# Trial notes: a helical minibinder against the putative pre-16S rRNA nuclease from Shuttleworthia

Target, putative pre-16S rRNA nuclease: MTKPRLADHIMALDYGAKTVGVACTDSLGLTAQAVETVWRKRENKLRKTLARIDQIARDREIRLILVGLPVNMDDSEGERAGMARDFADQVAQRTGIAVEMYDERLSTIEADEILGKSGVPVGKRKRHLDELSAQLILERYLEDLRQ

Starting binder, 94 residues: QLRRLKATNRSLKIAQRLYTVLYYLMKHNGETGEEDKEAAEEFQRLVIELFMSTDPSKRRKLKSQAKAIVRKLLPHFNGDVYRYLMRELDRADQ

This is the structural model for those sequences.
């Protein structure tokens, strides 16, 4: 795969225990947009989740997929990081699209602050946090590409 | 070229935040029909272009168009979100 460019369509995934937050670049490949949260009944039952991710990636002509890597604050990687890497391997196998891990030590406070500014009450924020976290991952990646 | 890229990053970050706040306001209120989503996306494009333009006349027109979209969606805003969006659009005109 050639190196990603600013106009390429990129997807970011925030891998969670029973959810995956999905964000994609806009139609011009310039900004990050939250798309959806994909739910599953059991943590280890990924078939339908991977099928949905593959569908979104095809519909949006995605050329690169980012998967958040949950690194501990001391730079070490725990069990969640290993599970995210395993998930990323399965995404690559299912979609045939190149997958990169991206350090996601993004603040839940930042996502929560954005939802607060949007008028979303505290008790209603959980439903949006996964997709917004994926959006923030993608935003930072795009910023890095423009440096 | 480096100045243009740095200005583009700042413009995209601000546009991204304004779009995100508008979008989640609409989504939380259950009013995210295709027409409303298109308005939010048009708002984002206008804000990006506003931040990147150096022509004062064009900037005034773009700011007016962006504010019109916010006003069109006003029945779905609380006053705090409306004031936040209008303030940020005014600061973007700097």
């Amino acid at each position: 795969m050639t190196k990603p460019r600013l106009a390429d369509h990129i997807m970011a995934l925030d891998y969670g225990a029973k959810t995956v937050g999905v964000a994609c670049t806009d139609s011009l490949g310039l900004t990050a947009q939250a798309v959806e949260t994909v739910w599953r009944k059991r943590e280890n039952k990924l078939r339908k989740t991977l099928a949905r991710i593959d569908q979104i990636a095809r519909d949006r002509e995605i050329r690169l997929i980012l998967v958040g890597l949950p690194v501990n604050m001391d730079d070490s990687e725990g069990e969640r990081a290993g599970m995210a890497r395993d998930f990323a391997d399965q995404v690559a196998q299912r979609t045939g699209i190149a997958v990169e891990m991206y350090d996601e030590r993004l603040s839940t406070i930042e996502a929560d602050e954005i939802l607060g500014k949007s008028g979303v009450p505290v008790g209603k924020r959980k439903r949006h946090l996964d997709e917004l976290s994926a959006q923030l991952i993608l935003e930072r990646y795009l910023e890095d590409l423009r440096q | 070229q480096l100045r243009r890229l740095k200005a583009t990053n700042r413009s995209l970050k601000i546009a991204q935040r304004l779009y995100t706040v508008l979008y989640y306001l609409m989504k939380h209120n259950g009013e995210t029909g295709e027409e409303d989503k298109e308005a939010a996306e048009e708002f984002q494009r206008l804000v990006i272009e506003l931040f990147m333009s150096t022509d004062p006349s064009k900037r005034r027109k773009l700011k007016s168009q962006a504010k019109a979209i916010v006003r069109k969606l006003l029945p779905h805003f609380n006053g705090d979100v409306y004031r936040y969006l209008m303030r940020e659009l005014d600061r973007a005109d700097q």

## The site

Everything said here about binding, structures included, was inferred by computation; none of it was observed in an experiment.

The modelled site on the target combined helix residues between Glu110 and Arg146, a short strand from Ala32 to Val35, and loops around Asp26 to Thr31 and Gly119 to Pro121. It was rich in acids: Glu110, Glu131, Glu139 and Glu143. Leu115 and Leu132 offered greasy surface, and Lys117, Lys124 and Arg146 added positive charge.

The binder's helix 1 made most of the contacts, from Asn9 to His28. Gln44 on helix 2 and Val81 on helix 4 added a few more. Each trial below was compared with the best design so far.

## Trial 1: His28 to Phe with Lys63 to Arg

This pair of mutations likely disfavored complex formation, and the starting design was kept. Binder His28, near the end of helix 1, had packed against target Val120, Pro121 and Lys124. Binder Lys63, on helix 3, had no steady contact. With both changed, the model settled on no trustworthy placement, so the new contacts could not be read. Phe kept an aromatic ring but lost the polarity of His, which may have mattered; the pairing leaves this open.

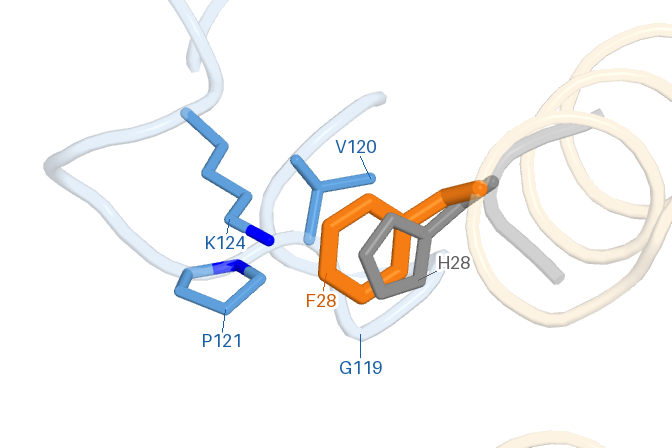
Binder His28 to Phe, with the old side chain in gray, the new one in orange, and target Gly119, Val120, Pro121 and Lys124 in blue. These views use one predicted model apiece and draw its polar contacts as dashes; the discussion ignores those that don't recur across predictions.

## Trial 2: Ser64 to Ala

Predicted binding after Ser64 to Ala was on par with that of the best design so far, and the mutation was not carried forward. Binder Ser64 sat on helix 3 without a steady target contact, and Ala64 had none either. Swapping one small side chain for another away from the interface probably gave the target nothing new to respond to.

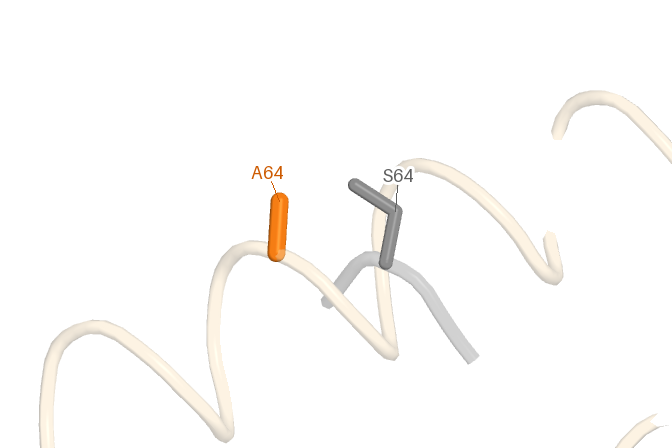
Binder Ser64 to Ala, with no target residue close enough to be drawn.

## Trial 3: Lys27 to Ser

Per the model, Lys27 to Ser probably impaired recognition of the target, by a large margin, and was dropped. Binder Lys27, on helix 1, had packed on target His128 and formed a salt bridge with target Glu131. The mutant gave no reliable pose. Ser is short and uncharged, so it could not have replaced that salt bridge, a likely reason for the loss.

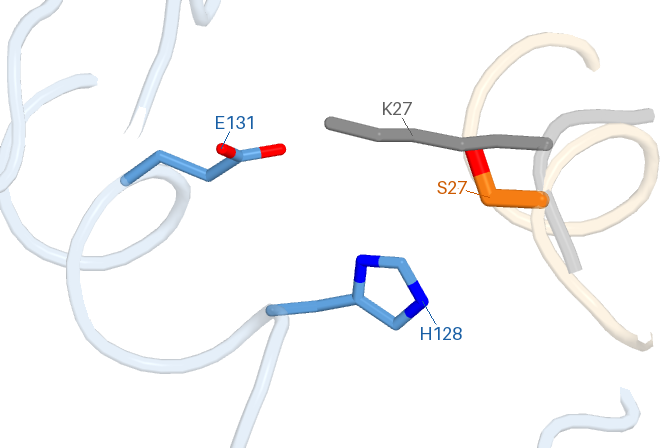
Binder Lys27 to Ser beside target His128 and Glu131.

## Trial 4: Val21 to Arg

Val21 to Arg likely disfavored complex formation and was not kept. Binder Val21, midway along helix 1, had packed on target Lys117 and Ser118, while its backbone hydrogen-bonded to Ser118. No dependable pose emerged for Arg21. A long, positively charged side chain in place of a compact greasy one, next to target Lys117, was probably a poor match in both size and charge.

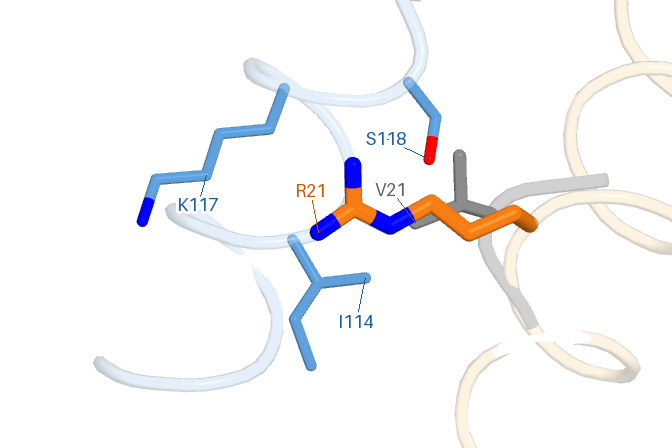
Binder Val21 to Arg near target Ile114, Lys117 and Ser118.

## Trial 5: Thr20 to Val with Tyr84 to Phe

Predicted binding after this pair was far worse than that of the best design so far, which stayed unchanged. Binder Thr20, on helix 1, had packed on target Ile114 and hydrogen-bonded to target Gln135. Binder Tyr84, on helix 4, had no steady contact. The model could not place the double mutant reliably. Val is close to Thr in size but has no hydroxyl, so losing the bond to Gln135 may have contributed. The two mutations were never separated.

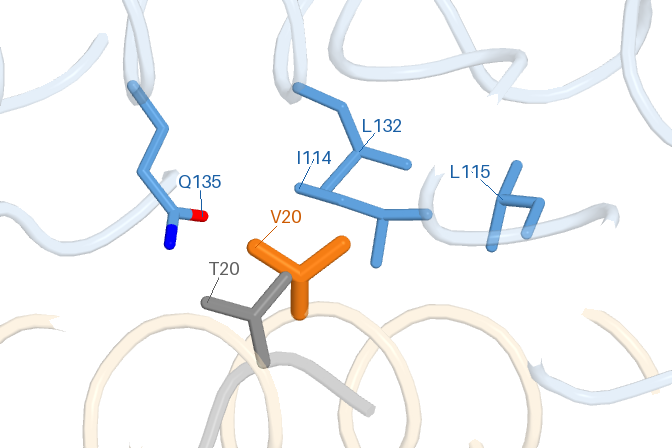
Binder Thr20 to Val near target Ile114, Leu115, Leu132 and Gln135.

## Trial 6: Gln44 to Asn

Per the model, Gln44 to Asn probably enhanced recognition of the target, and it was carried forward. Binder Gln44, on helix 2, had packed on target Thr31 and hydrogen-bonded to both Thr31 and Gln33. Asn44 kept only the bond to Thr31, while binder Glu41 gained one to Gln33. The backbone bond from binder Val21 to target Ser118 disappeared. Asn keeps the amide on a shorter side chain, which perhaps left room for Glu41 to take over at Gln33.

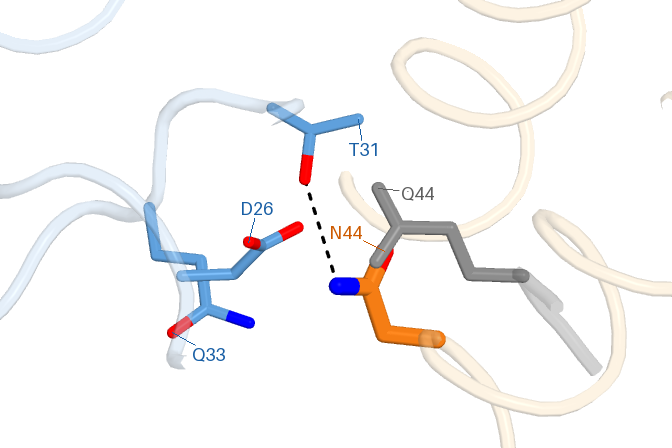
Binder Gln44 to Asn near target Asp26, Thr31 and Gln33.

## Trial 7: Gln16 to Ile

Gln16 to Ile likely disfavored complex formation strongly, and the Asn44 design remained the best. Binder Gln16, on helix 1, had packed on target Ala32 and Glu139, and its side chain had hydrogen-bonded to the backbone of Ala32. Ile16 yielded no pose worth trusting. Ile has no polar group with which to make such a bond, a plausible cause beside acidic Glu139.

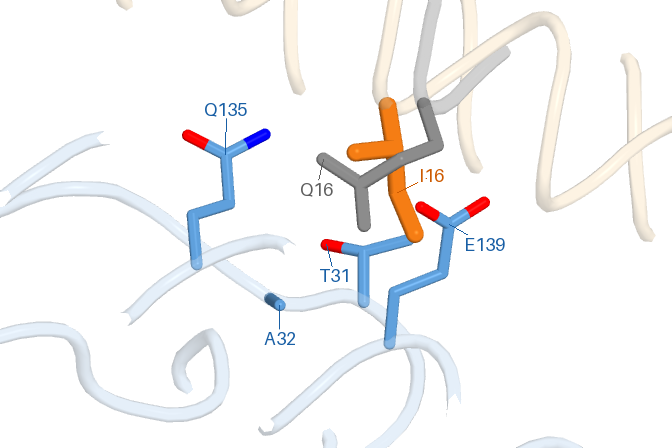
Binder Gln16 to Ile near target Thr31, Ala32, Gln135 and Glu139.

## Trial 8: Tyr24 to Arg

Predicted binding after Tyr24 to Arg was worse than that of the best design so far, so Tyr24 stayed. On helix 1, this Tyr had packed on target Leu115, His128, Glu131 and Leu132 and hydrogen-bonded to Glu131. The binder shifted in the model: Arg24 formed a salt bridge with target Asp112 and packed on Leu115, Leu129 and Leu132. Binder Tyr23 picked up a bond to Glu131, but Glu41 lost its bond to Gln33. The new salt bridge probably did not make up for the lost aromatic ring.

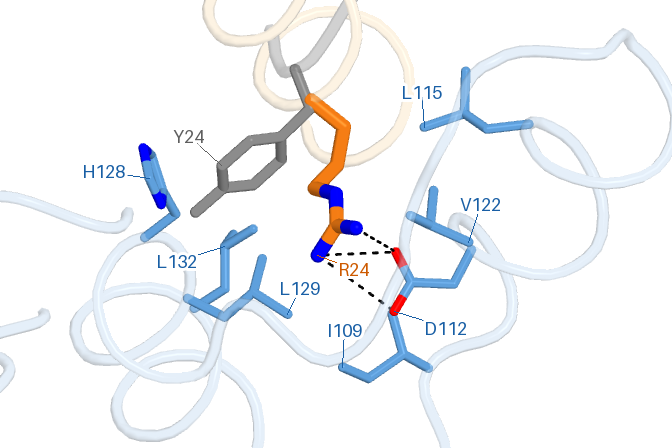
Binder Tyr24 to Arg near target Asp112, Leu115, His128, Leu129 and Leu132.

## Trial 9: Val21 to Asn

Per the model, Val21 to Asn probably impaired recognition of the target, severely, and was not kept. Binder Val21 had been packing on target Ser118; Asn21 made only marginal contact there. The bond between binder Glu41 and target Gln33 was also lost. Asn is polar where Val is greasy, which probably weakened the packing, much as a charged side chain may have done in trial 4.

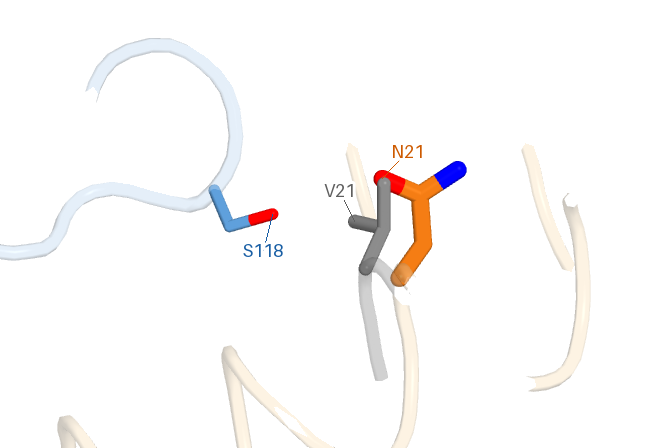
Binder Val21 to Asn beside target Ser118.

## Trial 10: His28 to Ala

His28 to Ala likely disfavored complex formation and was set aside. Binder His28 had packed on target Val120, Pro121 and Lys124; Ala28 reached only Val120. Binder Ile48 gained packing on target Leu28, while Glu41 lost its bond to Gln33. The small Ala side chain probably left too little surface to cover this loop.

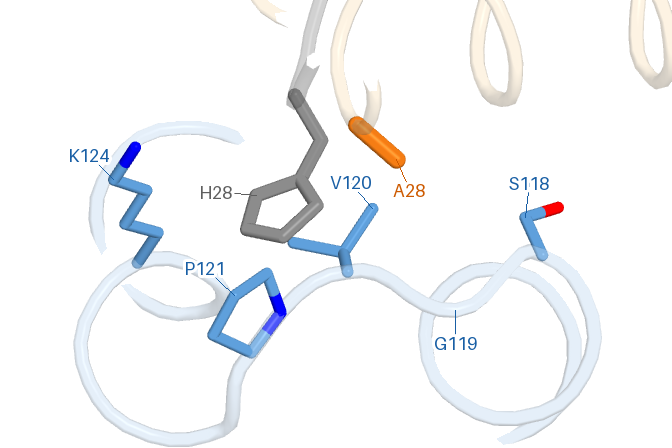
Binder His28 to Ala near target Ser118, Gly119, Val120, Pro121 and Lys124.

## Trial 11: Ala40 to Leu

Predicted binding after Ala40 to Leu was better than that of the best design so far, and Leu40 was carried forward. Neither Ala40 nor Leu40, on binder helix 2, had a steady target contact. Elsewhere, binder Asn9 gained packing on target Glu143, and Gln16 gained packing on Thr31 and a hydrogen bond to Glu139. The contacts do not show how a change at position 40 would bring these about.

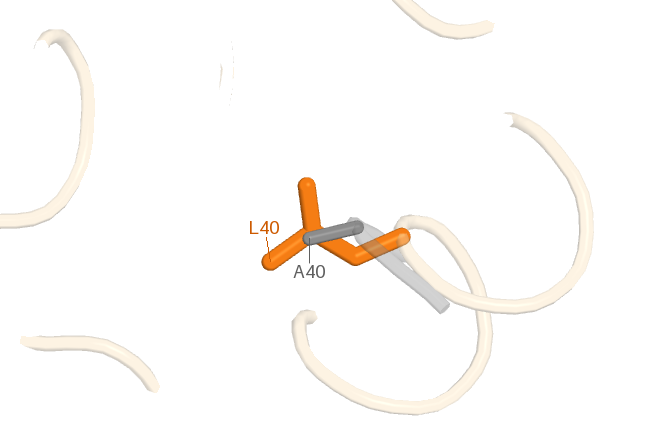
Binder Ala40 to Leu, with no target residue close enough to be drawn.

## Trial 12: Leu5 to Glu with Arg17 to Ile

Per the model, this pair probably impaired recognition of the target by a wide margin, and neither mutation was kept. Binder Arg17, on helix 1, had formed salt bridges with target Glu110 and Glu139 and packed on Ile114; Ile17 held no steady contact. Position 5 had none before or after. Binder Asn9 also lost its contacts with Glu143. Removing a positive charge that faced two acids is a likely contributor, though Glu5 may have added to the damage.

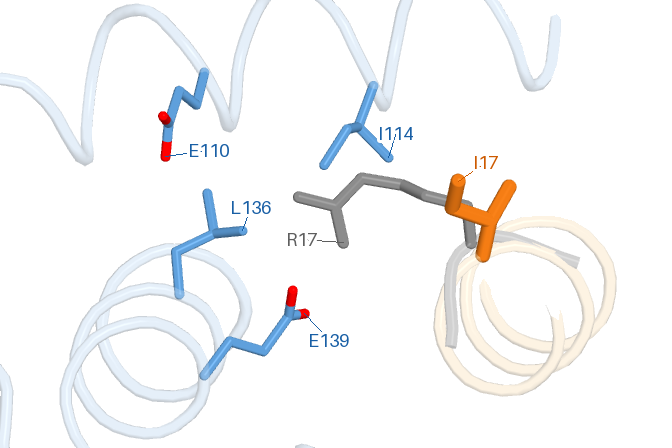
Binder Arg17 to Ile near target Glu110, Ile114, Leu136 and Glu139.

## Trial 13: Gln16 to Ser with Leu25 to Gln

This pair likely favored complex formation, and both mutations were carried forward. Binder Gln16 had packed on target Thr31, Ala32 and Glu139, with hydrogen bonds to Glu139 and the backbone of Ala32. Ser16 kept only the packing on Thr31. Gln25 made slight contact with target Ser118 and Gly119, where Leu25 had grazed Ser118 alone. Binder Val21 regained packing on Lys117. Fewer contacts at position 16 do not explain a gain, and the two mutations were not tested apart.

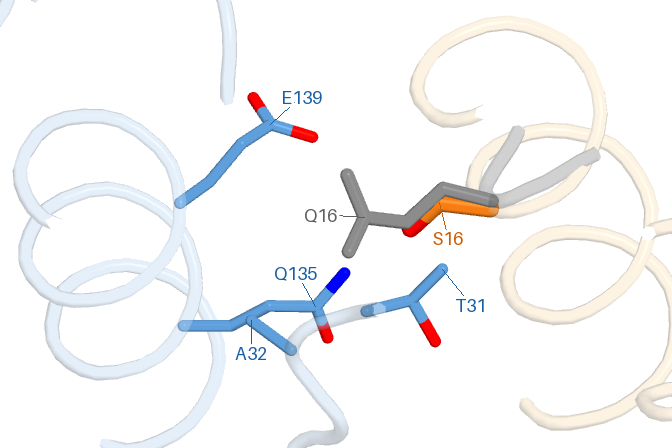
Binder Gln16 to Ser near target Thr31, Ala32, Gln135 and Glu139.

## Trial 14: Thr8 to Met with Lys13 to Arg

Predicted binding after this pair was on par with that of the best design so far, which was left as it was. On binder helix 1, Met8 packed on target Arg146, which Thr8 had only grazed. Lys13 had packed on Glu139 and formed a salt bridge with Glu143; Arg13 formed salt bridges with both. Lys and Arg carry the same charge, which may be why so little changed.

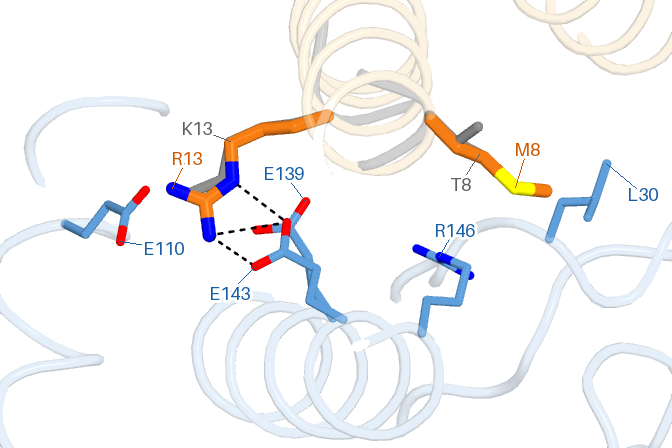
Binder Lys13 to Arg and Thr8 to Met near target Leu30, Glu110, Glu139, Glu143 and Arg146.

## Trial 15: Tyr24 to Met with Met52 to Leu

Per the model, this pair probably impaired recognition of the target, with a large drop, and was not kept. Binder Met24 still packed on target Leu115, His128 and Leu132 but lost Tyr24's packing on Ala34 and Glu131 and its hydrogen bond to Glu131. Position 52, on helix 2, had no steady contact either way. Ser16 gained several hydrogen bonds, yet the prediction still fell. Met is greasy but lacks the aromatic ring and hydroxyl of Tyr, a probable part of the loss.

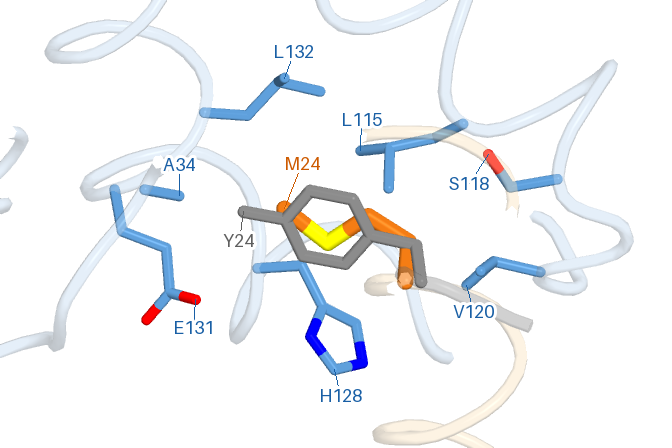
Binder Tyr24 to Met near target Ala34, Leu115, His128, Glu131 and Leu132.

## The best design

The design from trial 13 finished as the best, with predicted binding far better than the start. It carried Gln16 to Ser, Leu25 to Gln, Ala40 to Leu and Gln44 to Asn.

Final binder: QLRRLKATNRSLKIASRLYTVLYYQMKHNGETGEEDKEALEEFNRLVIELFMSTDPSKRRKLKSQAKAIVRKLLPHFNGDVYRYLMRELDRADQ

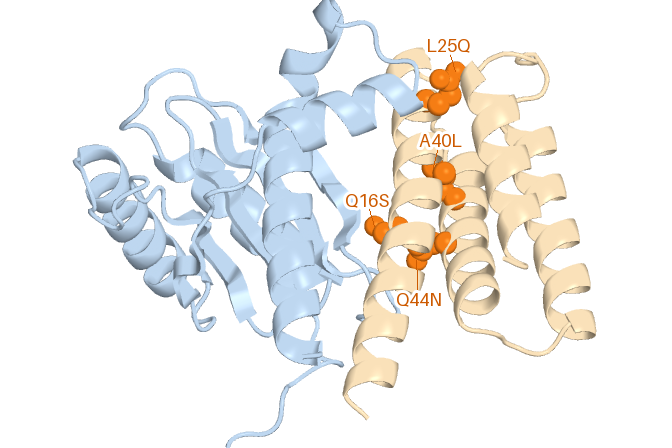
The whole final complex, with the target in pale blue, the binder in pale orange, and the side chains that differ from the start as orange spheres.

## What this target wants from a binder

The predictions favor a helix 1 that pairs positive charge with the target's acids and places compact or aromatic side chains over its greasy patches. Lys27 suits Glu131, and a short neutral side chain there is best avoided. Position 13 appears to accept Lys or Arg opposite Glu139 and Glu143. Arg17 seems to matter for Glu110 and Glu139, though it was changed only alongside Leu5.

Position 24 favors Tyr, since neither Arg nor Met predicted well, the latter in a pair. Position 21 favors small, greasy Val over charged or polar replacements. His28 predicted better than Ala, and better than Phe in a paired test. Thr20 is worth keeping, with the same caution about pairing.

At position 16, greasy Ile is to be avoided, while Ser was acceptable at least alongside Gln25. On helix 2, Asn44 is favored over Gln, and Leu40 over Ala, even though Leu40 itself does not steadily touch the target.